# Mutating a minibinder against a Methylocystis protein-glutamate O-methyltransferase

The surface this binder covers on the Methylocystis protein-glutamate O-methyltransferase is largely helical, with exposed hydrophobic side chains among polar and charged ones. The binder has 64 residues and lays two helices, joined by a loop, across it. Every structure and binding outcome here comes from prediction, and none has been measured.

Target sequence: MPGDSGMSFVFARFRRALEERTGISLDADKEYLAESRLSPIMRQHGFPDIAPLVDAFERGEDPSLVQKVIDAMTTNETLFFRDRTPFESFRWHVLPDLLRRRSAERSLRFWCAACSTGQEAYSVAMTLDQEARALRGWSIDILATDLSTSAIETARAGSYSHFEVQRGLPTGHLLRYFHRKEESWRINEHMRARIEFQDFNLLWDFAPLGTFDAIFCRNVLMYFEPETRRAILGRLERALNPGGFLFLGASEGASEAGGMFAPVSGDGVWQARHVETPQKLAVPA

Starting binder: GMTPEEEEMRAYFDVVDEVRAFLIKKFGDDGDDDDENDAELEAALDEVNDAVDSNDLEAYLEAQ

Co-folded model of the target and the binder:
């Protein structure tokens, strides 16, 4: 059955090409998932199966196609205030600590490093708005990035369906921060203006982004090979200001990062240790 | 008849309408930018969100 052999080989090529571009490690047994996610693209381009799609993706001569494939394979569902308790920890534990640590600068920078369609970044922004009195006189920057350009476009628009807003978003927040437009809800312009959205690949150097007091990198590291994940964690640690915080997903951990982070709570909050090589101290005479 | 999903959506918007009515009654809907109102509004948001989460909205509203 030559076709069956060819399909398995084609999928292996796809996995390699995807990982090279995105770092995402797609399991060998996920062929049906990939075909399901790529099916609309195949129909749109008139491809009868996955092989011509993979050929085109590898060649990279059609940037729009390449990005559509990346978006299809990297855009995952999320919701406002995902897992809830990390945002409670952000509001009641992390922010008070940062207010003390950064009191001389009165400036805080936050990064949502895989923000998807924007719900996470807006949850951060809404939480900060609830603390506006404590933050009076502070300069606050929020950067939100994702590899998926279509996700970032959705995030910038800030429009969500009835289904999307009913998931995780507190009712009081819906009424304070959103307004209804026909069949959807749009977050208010003031909230949209607080966030800088941009495309970004976590395989890139983080230095051009500057440094941050807290980074949300939730529910994305699990898709990388362990070596790639450790490298990303190293760059995240260097991108944090001293004593800065990293938020990971509930099933993710930073313990494999060789002591770069200490756990703060059981809800995925970690603090950068910035461990330096111990200096040999002369014993005082 | 209504599907379970349609019933859940209707119940959701009933809660939304109830909270909206409460907020308008307590703070008005004219967008007044009073610092004292802002603090009271933020506290009320926390309280009403907790009441909805705990399925205690009716008791909470009666106490107000």
């Amino acid at each position: 059955m030559p076709g069956d052999s060819g399909m398995s080989f084609v999928f292996a090529r796809f996995r390699r090409a995807l990982e090279e571009r995105t770092g995402i490690s797609l399991d060998a047994d996920k062929e049906y998932l990939a075909e399901s996610r790529l099916s609309p693209i195949m129909r749109q381009h008139g491809f009868p199966d996955i092989a011509p799609l993979v050929d085109a993706f590898e060649r990279g001569e059609d940037p729009s196609l390449v990005q559509k494939v990346i978006d299809a394979m990297t855009t995952n569902e999320t919701l406002f205030f995902r897992d809830r308790t990390p945002f409670e920890s952000f509001r009641w534990h992390v922010l008070p600590d940062l207010l003390r640590r950064r009191s001389a600068e009165r400036s805080l920078r936050f990064w949502c490093a895989a923000c998807s369609t924007g719900q996470e970044a807006y949850s951060v922004a809404m939480t900060l708005d609830q603390e506006a009195r404590a933050l009076r006189g502070w300069s606050i920057d929020i950067l939100a990035t994702d590899l998926s350009t279509s996700a970032i476009e959705t995030a910038r628009a800030g429009s969500y369906s009835h289904f999307e807003v009913q998931r995780g978003l507190p009712t009081g927040h819906l009424l304070r921060y959103f307004h209804r437009k026909e069949e959807s809800w749009r977050i208010n312009e003031h909230m949209r203006a607080r966030i800088e959205f941009q495309d970004f690949n976590l395989l890139w150097d983080f230095a051009p982004l500057g440094t941050f007091d807290a980074i949300f990198c939730r529910n994305v590291l699990m898709y990388f090979e362990p070596e790639t994940r450790r490298a990303i964690l190293g760059r995240l640690e260097r991108a944090l200001n001293p004593g800065g915080f990293l938020f990971l997903g509930a099933s993710e951990g930073a313990s494999e990062a060789g002591g770069m982070f200490a756990p703060v709570s059981g809800d995925g909050v970690w603090q950068a240790r910035h461990v330096e090589t111990p200096q040999k101290l002369a014993v005082p005479a | 008849g209504m599907t379970p999903e349609e019933e859940e959506m209707r119940a959701y918007f009933d809660v939304v309408d109830e909270v909206r009515a409460f907020l308008i009654k307590k703070f008005g809907d004219d967008g007044d930018d009073d610092d004292e109102n802002d603090a009271e509004l933020e506290a009320a948001l926390d309280e009403v969100n907790d009441a909805v989460d705990s399925n205690d909205l009716e008791a909470y509203l009666e106490a107000q």

Each round mutates the running best and is compared with it. Mutated positions always belong to the binder, and residues numbered above 64 belong to the target.

## Round 1: Y to L at position 12

Y12, in the binder's first helix, rests against target Q166. With leucine there, the design ranks far worse and has no reliable docked pose. A smaller side chain without a ring or hydroxyl may be unable to seat this part of the helix.

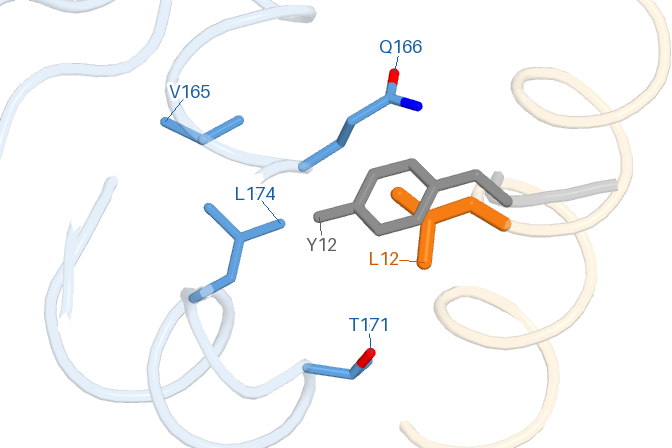
Y to L at position 12, overlaid on the earlier pose, with the old side chain gray, the new one orange and target V165, Q166, T171 and L174 blue. The close-ups each come from a single predicted structure, whose polar contacts are dashed; the description keeps to bonds found in a majority of the models.

## Round 2: Y to T at position 12

Threonine replaces the same tyrosine beside target Q166. This is predicted to weaken binding greatly, and again the binder cannot be placed with confidence. A hydroxyl on a short side chain seems insufficient, which points to tyrosine's reach or aromatic surface.

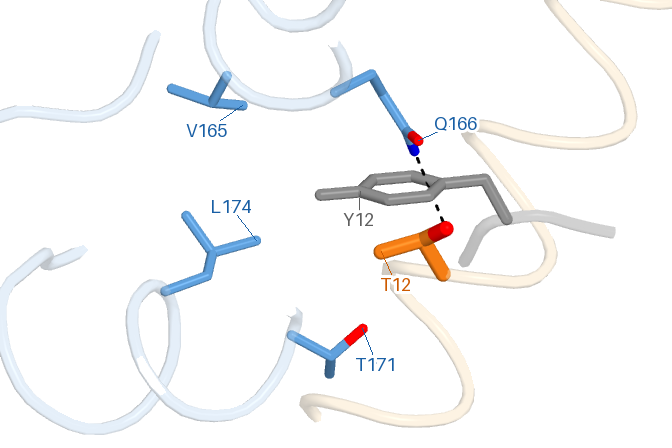
Y to T at position 12, with target V165, Q166, T171 and L174.

## Round 3: Y to L at position 12 and V to N at position 52

Leucine again replaces the tyrosine on target Q166, while asparagine replaces V52, a second-helix residue that grazes target T171. The pair ranks worse, so the starting design remains the running best. There is no dependable pose to interpret, but loss of the tyrosine is common to all three variants.

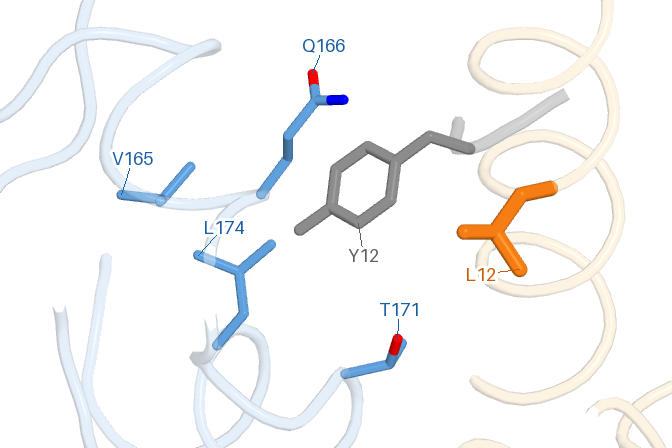
Y to L at position 12 in the double mutant, overlaid on the earlier pose beside target V165, Q166, T171 and L174.

## Round 4: D to L at position 30

D30 lies in the binder's loop and has no consistent target partner. Leucine is predicted to strengthen binding and is carried forward.

L30 settles on target L175, and the pose shifts. Binder F13 picks up target V165 and L174, and D14 forms a salt bridge with target R180. Meanwhile V19 and L23 lose their packing on target L175, and V19 also leaves T171. Covering an exposed leucine with another plausibly helps, although the rearrangement may contribute too.

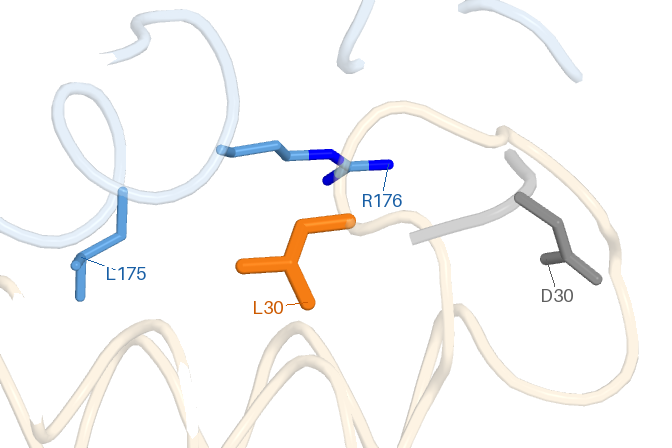
D to L at position 30, with the old binder overlaid on the new pose near target L175 and R176.

## Round 5: R to Q at position 20

In the first helix, R20 lies against target L175 and hydrogen bonds to its backbone. The glutamine variant ranks better and becomes the running best.

Q20 keeps both interactions and adds a hydrogen bond to the backbone of target F178, in a strand. Its amide can both donate and accept, which probably suits this exposed backbone. That apparently outweighs a few lost contacts, including the salt bridge from binder D17 to target R180.

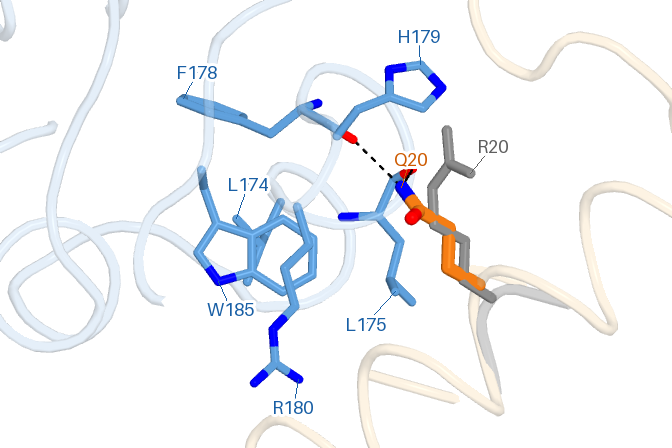
R to Q at position 20, with target L174, L175, F178, H179, R180 and W185.

## Round 6: F to W at position 13 and L to V at position 23

Both positions are in the first helix. F13 nestles among target H162, V165, Q166, L174 and W185, with a backbone hydrogen bond to R180, while L23 only brushes target L175. Together the mutations are predicted to weaken binding, and neither is kept.

W13 has the same packing partners but loses the hydrogen bond, and V23 makes no lasting contact. The pose shifts, adding contacts for binder Y12 and V15 but breaking the salt bridges from R10 to target E183 and D14 to target R180. The larger ring may displace the helix, though the two mutations cannot be separated here.

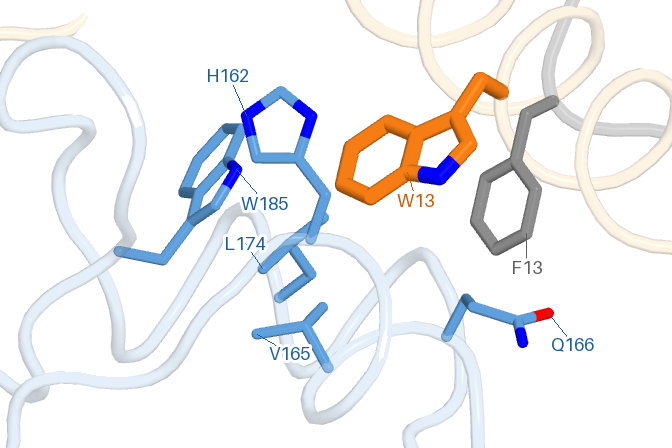
F to W at position 13, with the old binder overlaid on the new pose beside target H162, V165, Q166, L174 and W185.

## Round 7: D to E at position 35

D35, in the second helix, has no stable target contact at this stage. Lengthening it to glutamate leaves the ranking about the same, and aspartate stays. E35 reaches target R136 to form a salt bridge, but an exposed ion pair may gain little over contact with water.

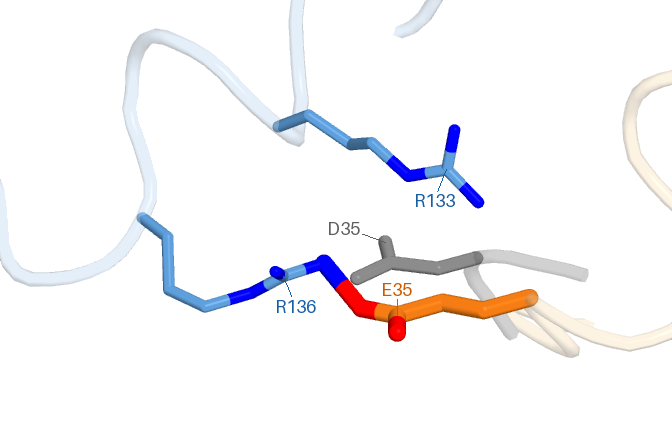
D to E at position 35, with target R133 and R136.

## Round 8: G to N at position 31 and D to L at position 33

In the loop, G31 skims target R176 and D33 has no regular partner. The double mutation is predicted to strengthen binding, and both changes join the running best.

N31 packs against target H190 and hydrogen bonds to it, while L33 still finds no steady partner. Elsewhere, binder V48 gains contact with target T171, and L30 stops packing against R176. The H190 contact is a tempting explanation, but replacing a flexible glycine or removing a charge could also alter the loop, and neither mutation is tested alone.

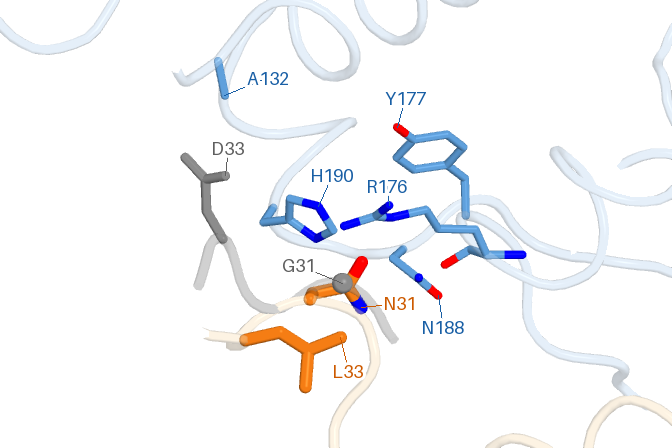
G to N at position 31 and D to L at position 33, with target A132, R176, Y177, N188 and H190.

## Round 9: D to E at position 35

In the current running best, D35 leans on target R133 and forms salt bridges with R133 and R136. Glutamate makes no appreciable difference to predicted binding and is not adopted. E35 still touches R133 but loses both bridges, suggesting that these ion pairs contribute little.

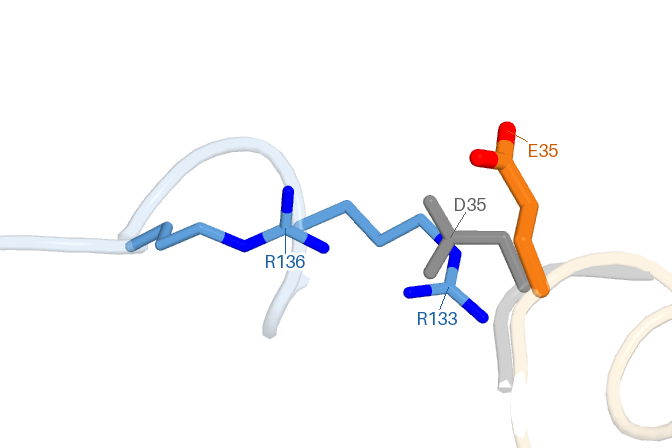
D to E at position 35, beside target R133 and R136.

## Round 10: D to F at position 38

D38, in the second helix, forms a salt bridge with target R176. Phenylalanine ranks worse and is dropped. The ring lies against R176, but that packing probably cannot make up for the lost charge pairing.

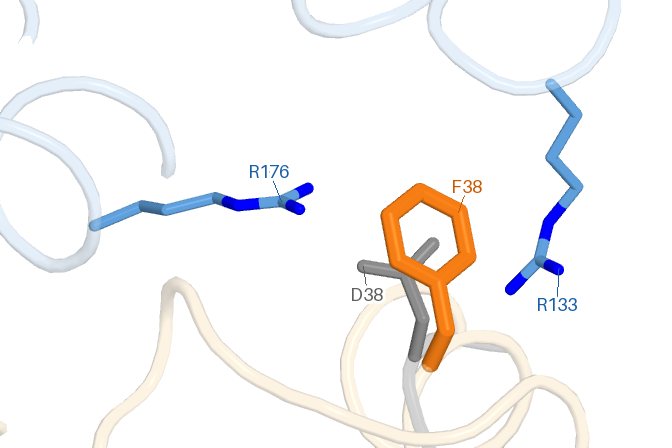
D to F at position 38, with target R133 and R176.

## Round 11: L to I at position 23

L23 now sits against target L175. With isoleucine the ranking is essentially unchanged, so leucine remains. I23 makes only glancing contact, and binder V19 also loses its packing on L175. The design seems to tolerate looser contact here, perhaps because other binder residues also cover that leucine.

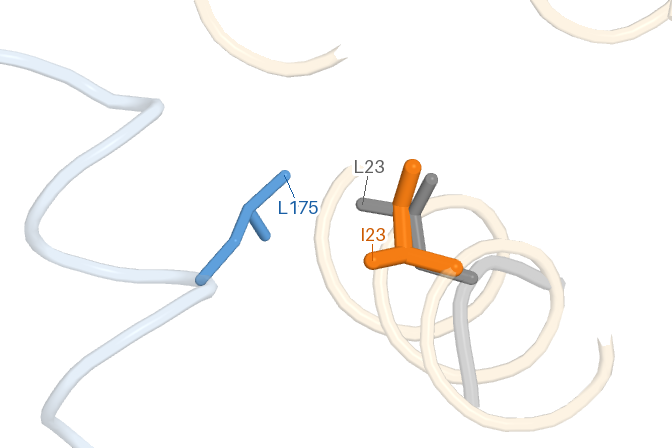
L to I at position 23, with target L175.

## Round 12: M to R at position 9

Early in the first helix, M9 contacts target H162 and F163. Predicted binding holds about level with arginine, and methionine is retained. R9 keeps H162 and trades F163 for a hydrogen bond to target Q166, plausibly an even exchange.

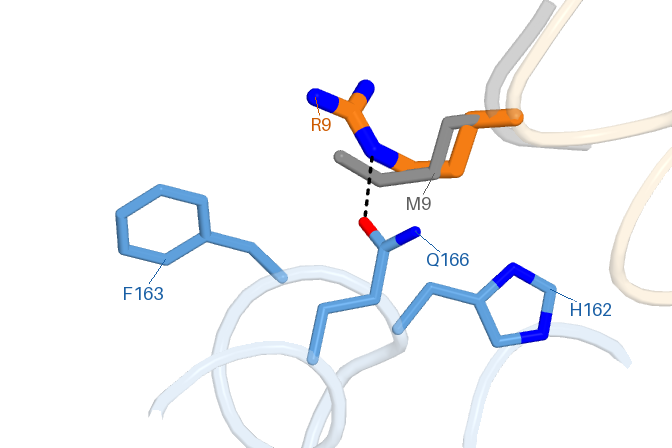
M to R at position 9, with target H162, F163 and Q166.

## Round 13: F to Y at position 13

This mutation adds a hydroxyl to the ring lodged among target H162, V165, Q166, L174 and W185. The variant ranks about the same, leaving the running best as it is. Y13 loses Q166 but keeps the other partners and the backbone hydrogen bond to target R180. The shared ring likely does most of the work.

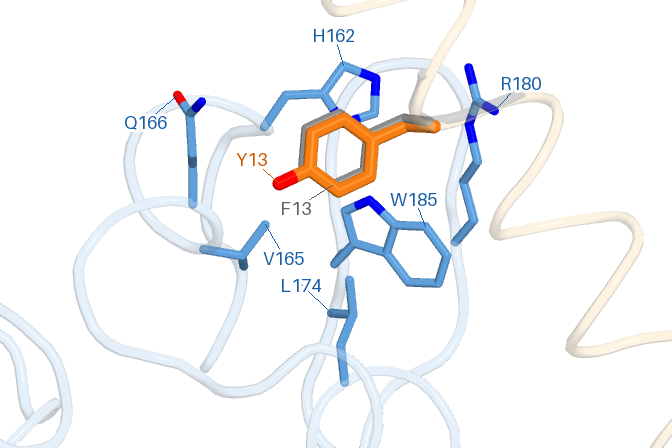
F to Y at position 13, with target H162, V165, Q166, L174, R180 and W185.

## Round 14: Q to V at position 20

Q20 touches target L175 and hydrogen bonds to the backbone of L175 and F178. Valine is predicted to weaken binding sharply and is discarded.

V20 preserves the packing, but its side chain cannot hydrogen bond. Binder R10 also loses its bridge to target E183, and F13 and D14 lose their polar links to R180. New contacts from M9 to target Q166 and D17 to target R180 apparently do not compensate. Glutamine, arginine and valine fit one reading: this position benefits from bonding to the target backbone.

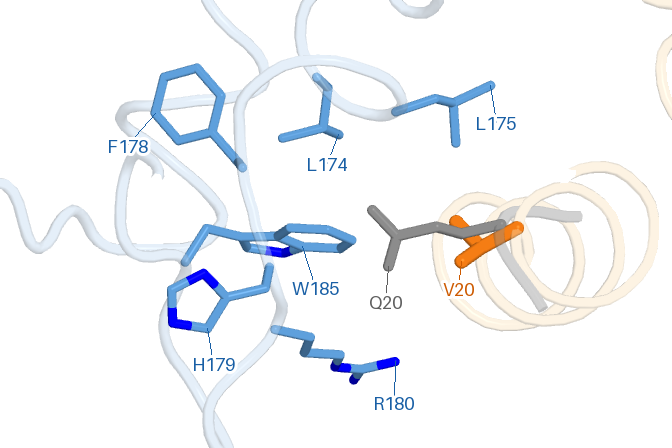
Q to V at position 20, with target L174, L175, F178, H179, R180 and W185.

## The overall best design

The design from round 8 is the best overall. It ranks far better than the start, and its interface is predicted with confidence. It carries R to Q at position 20, D to L at position 30, G to N at position 31 and D to L at position 33.

Final sequence: GMTPEEEEMRAYFDVVDEVQAFLIKKFGDLNDLDDENDAELEAALDEVNDAVDSNDLEAYLEAQ

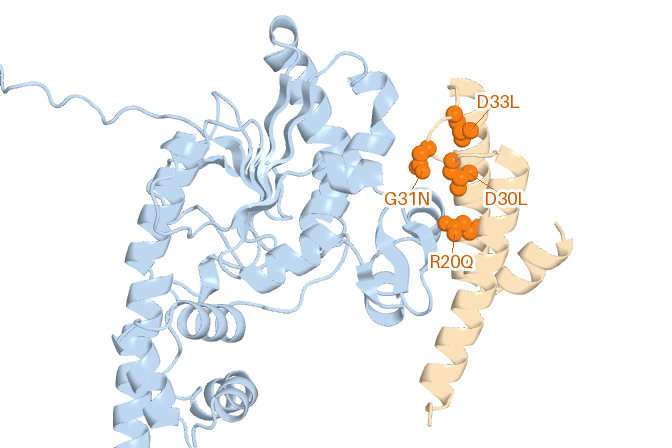
The final complex, with the target pale blue, the binder pale orange and side chains that differ from the start as orange spheres.

## What this target wants from a binder

On the first helix, the predictions favor glutamine at position 20, bonded to the backbone of target L175 and F178, and phenylalanine or tyrosine at 13, between target H162, V165, L174 and W185. They also favor tyrosine at 12, which hydrogen bonds to target T171 in the final model. Binder R10 and D14 pair with target E183 and R180, though neither is tested directly.

In the loop, they favor leucine at 30, plus the combination of asparagine at 31, facing target H190, and leucine at 33. On the second helix, they favor aspartate at 38, which joins E42 in pairing with target R176. The nonpolar L41, L45, V48 and V52 cover the target helix from T171 to R176.

Positions 9, 23 and 35 tolerate the substitutions tried. The predictions argue against a smaller, nonaromatic residue at 12, valine at 20, phenylalanine in place of the acid at 38, and tryptophan at 13 combined with valine at 23.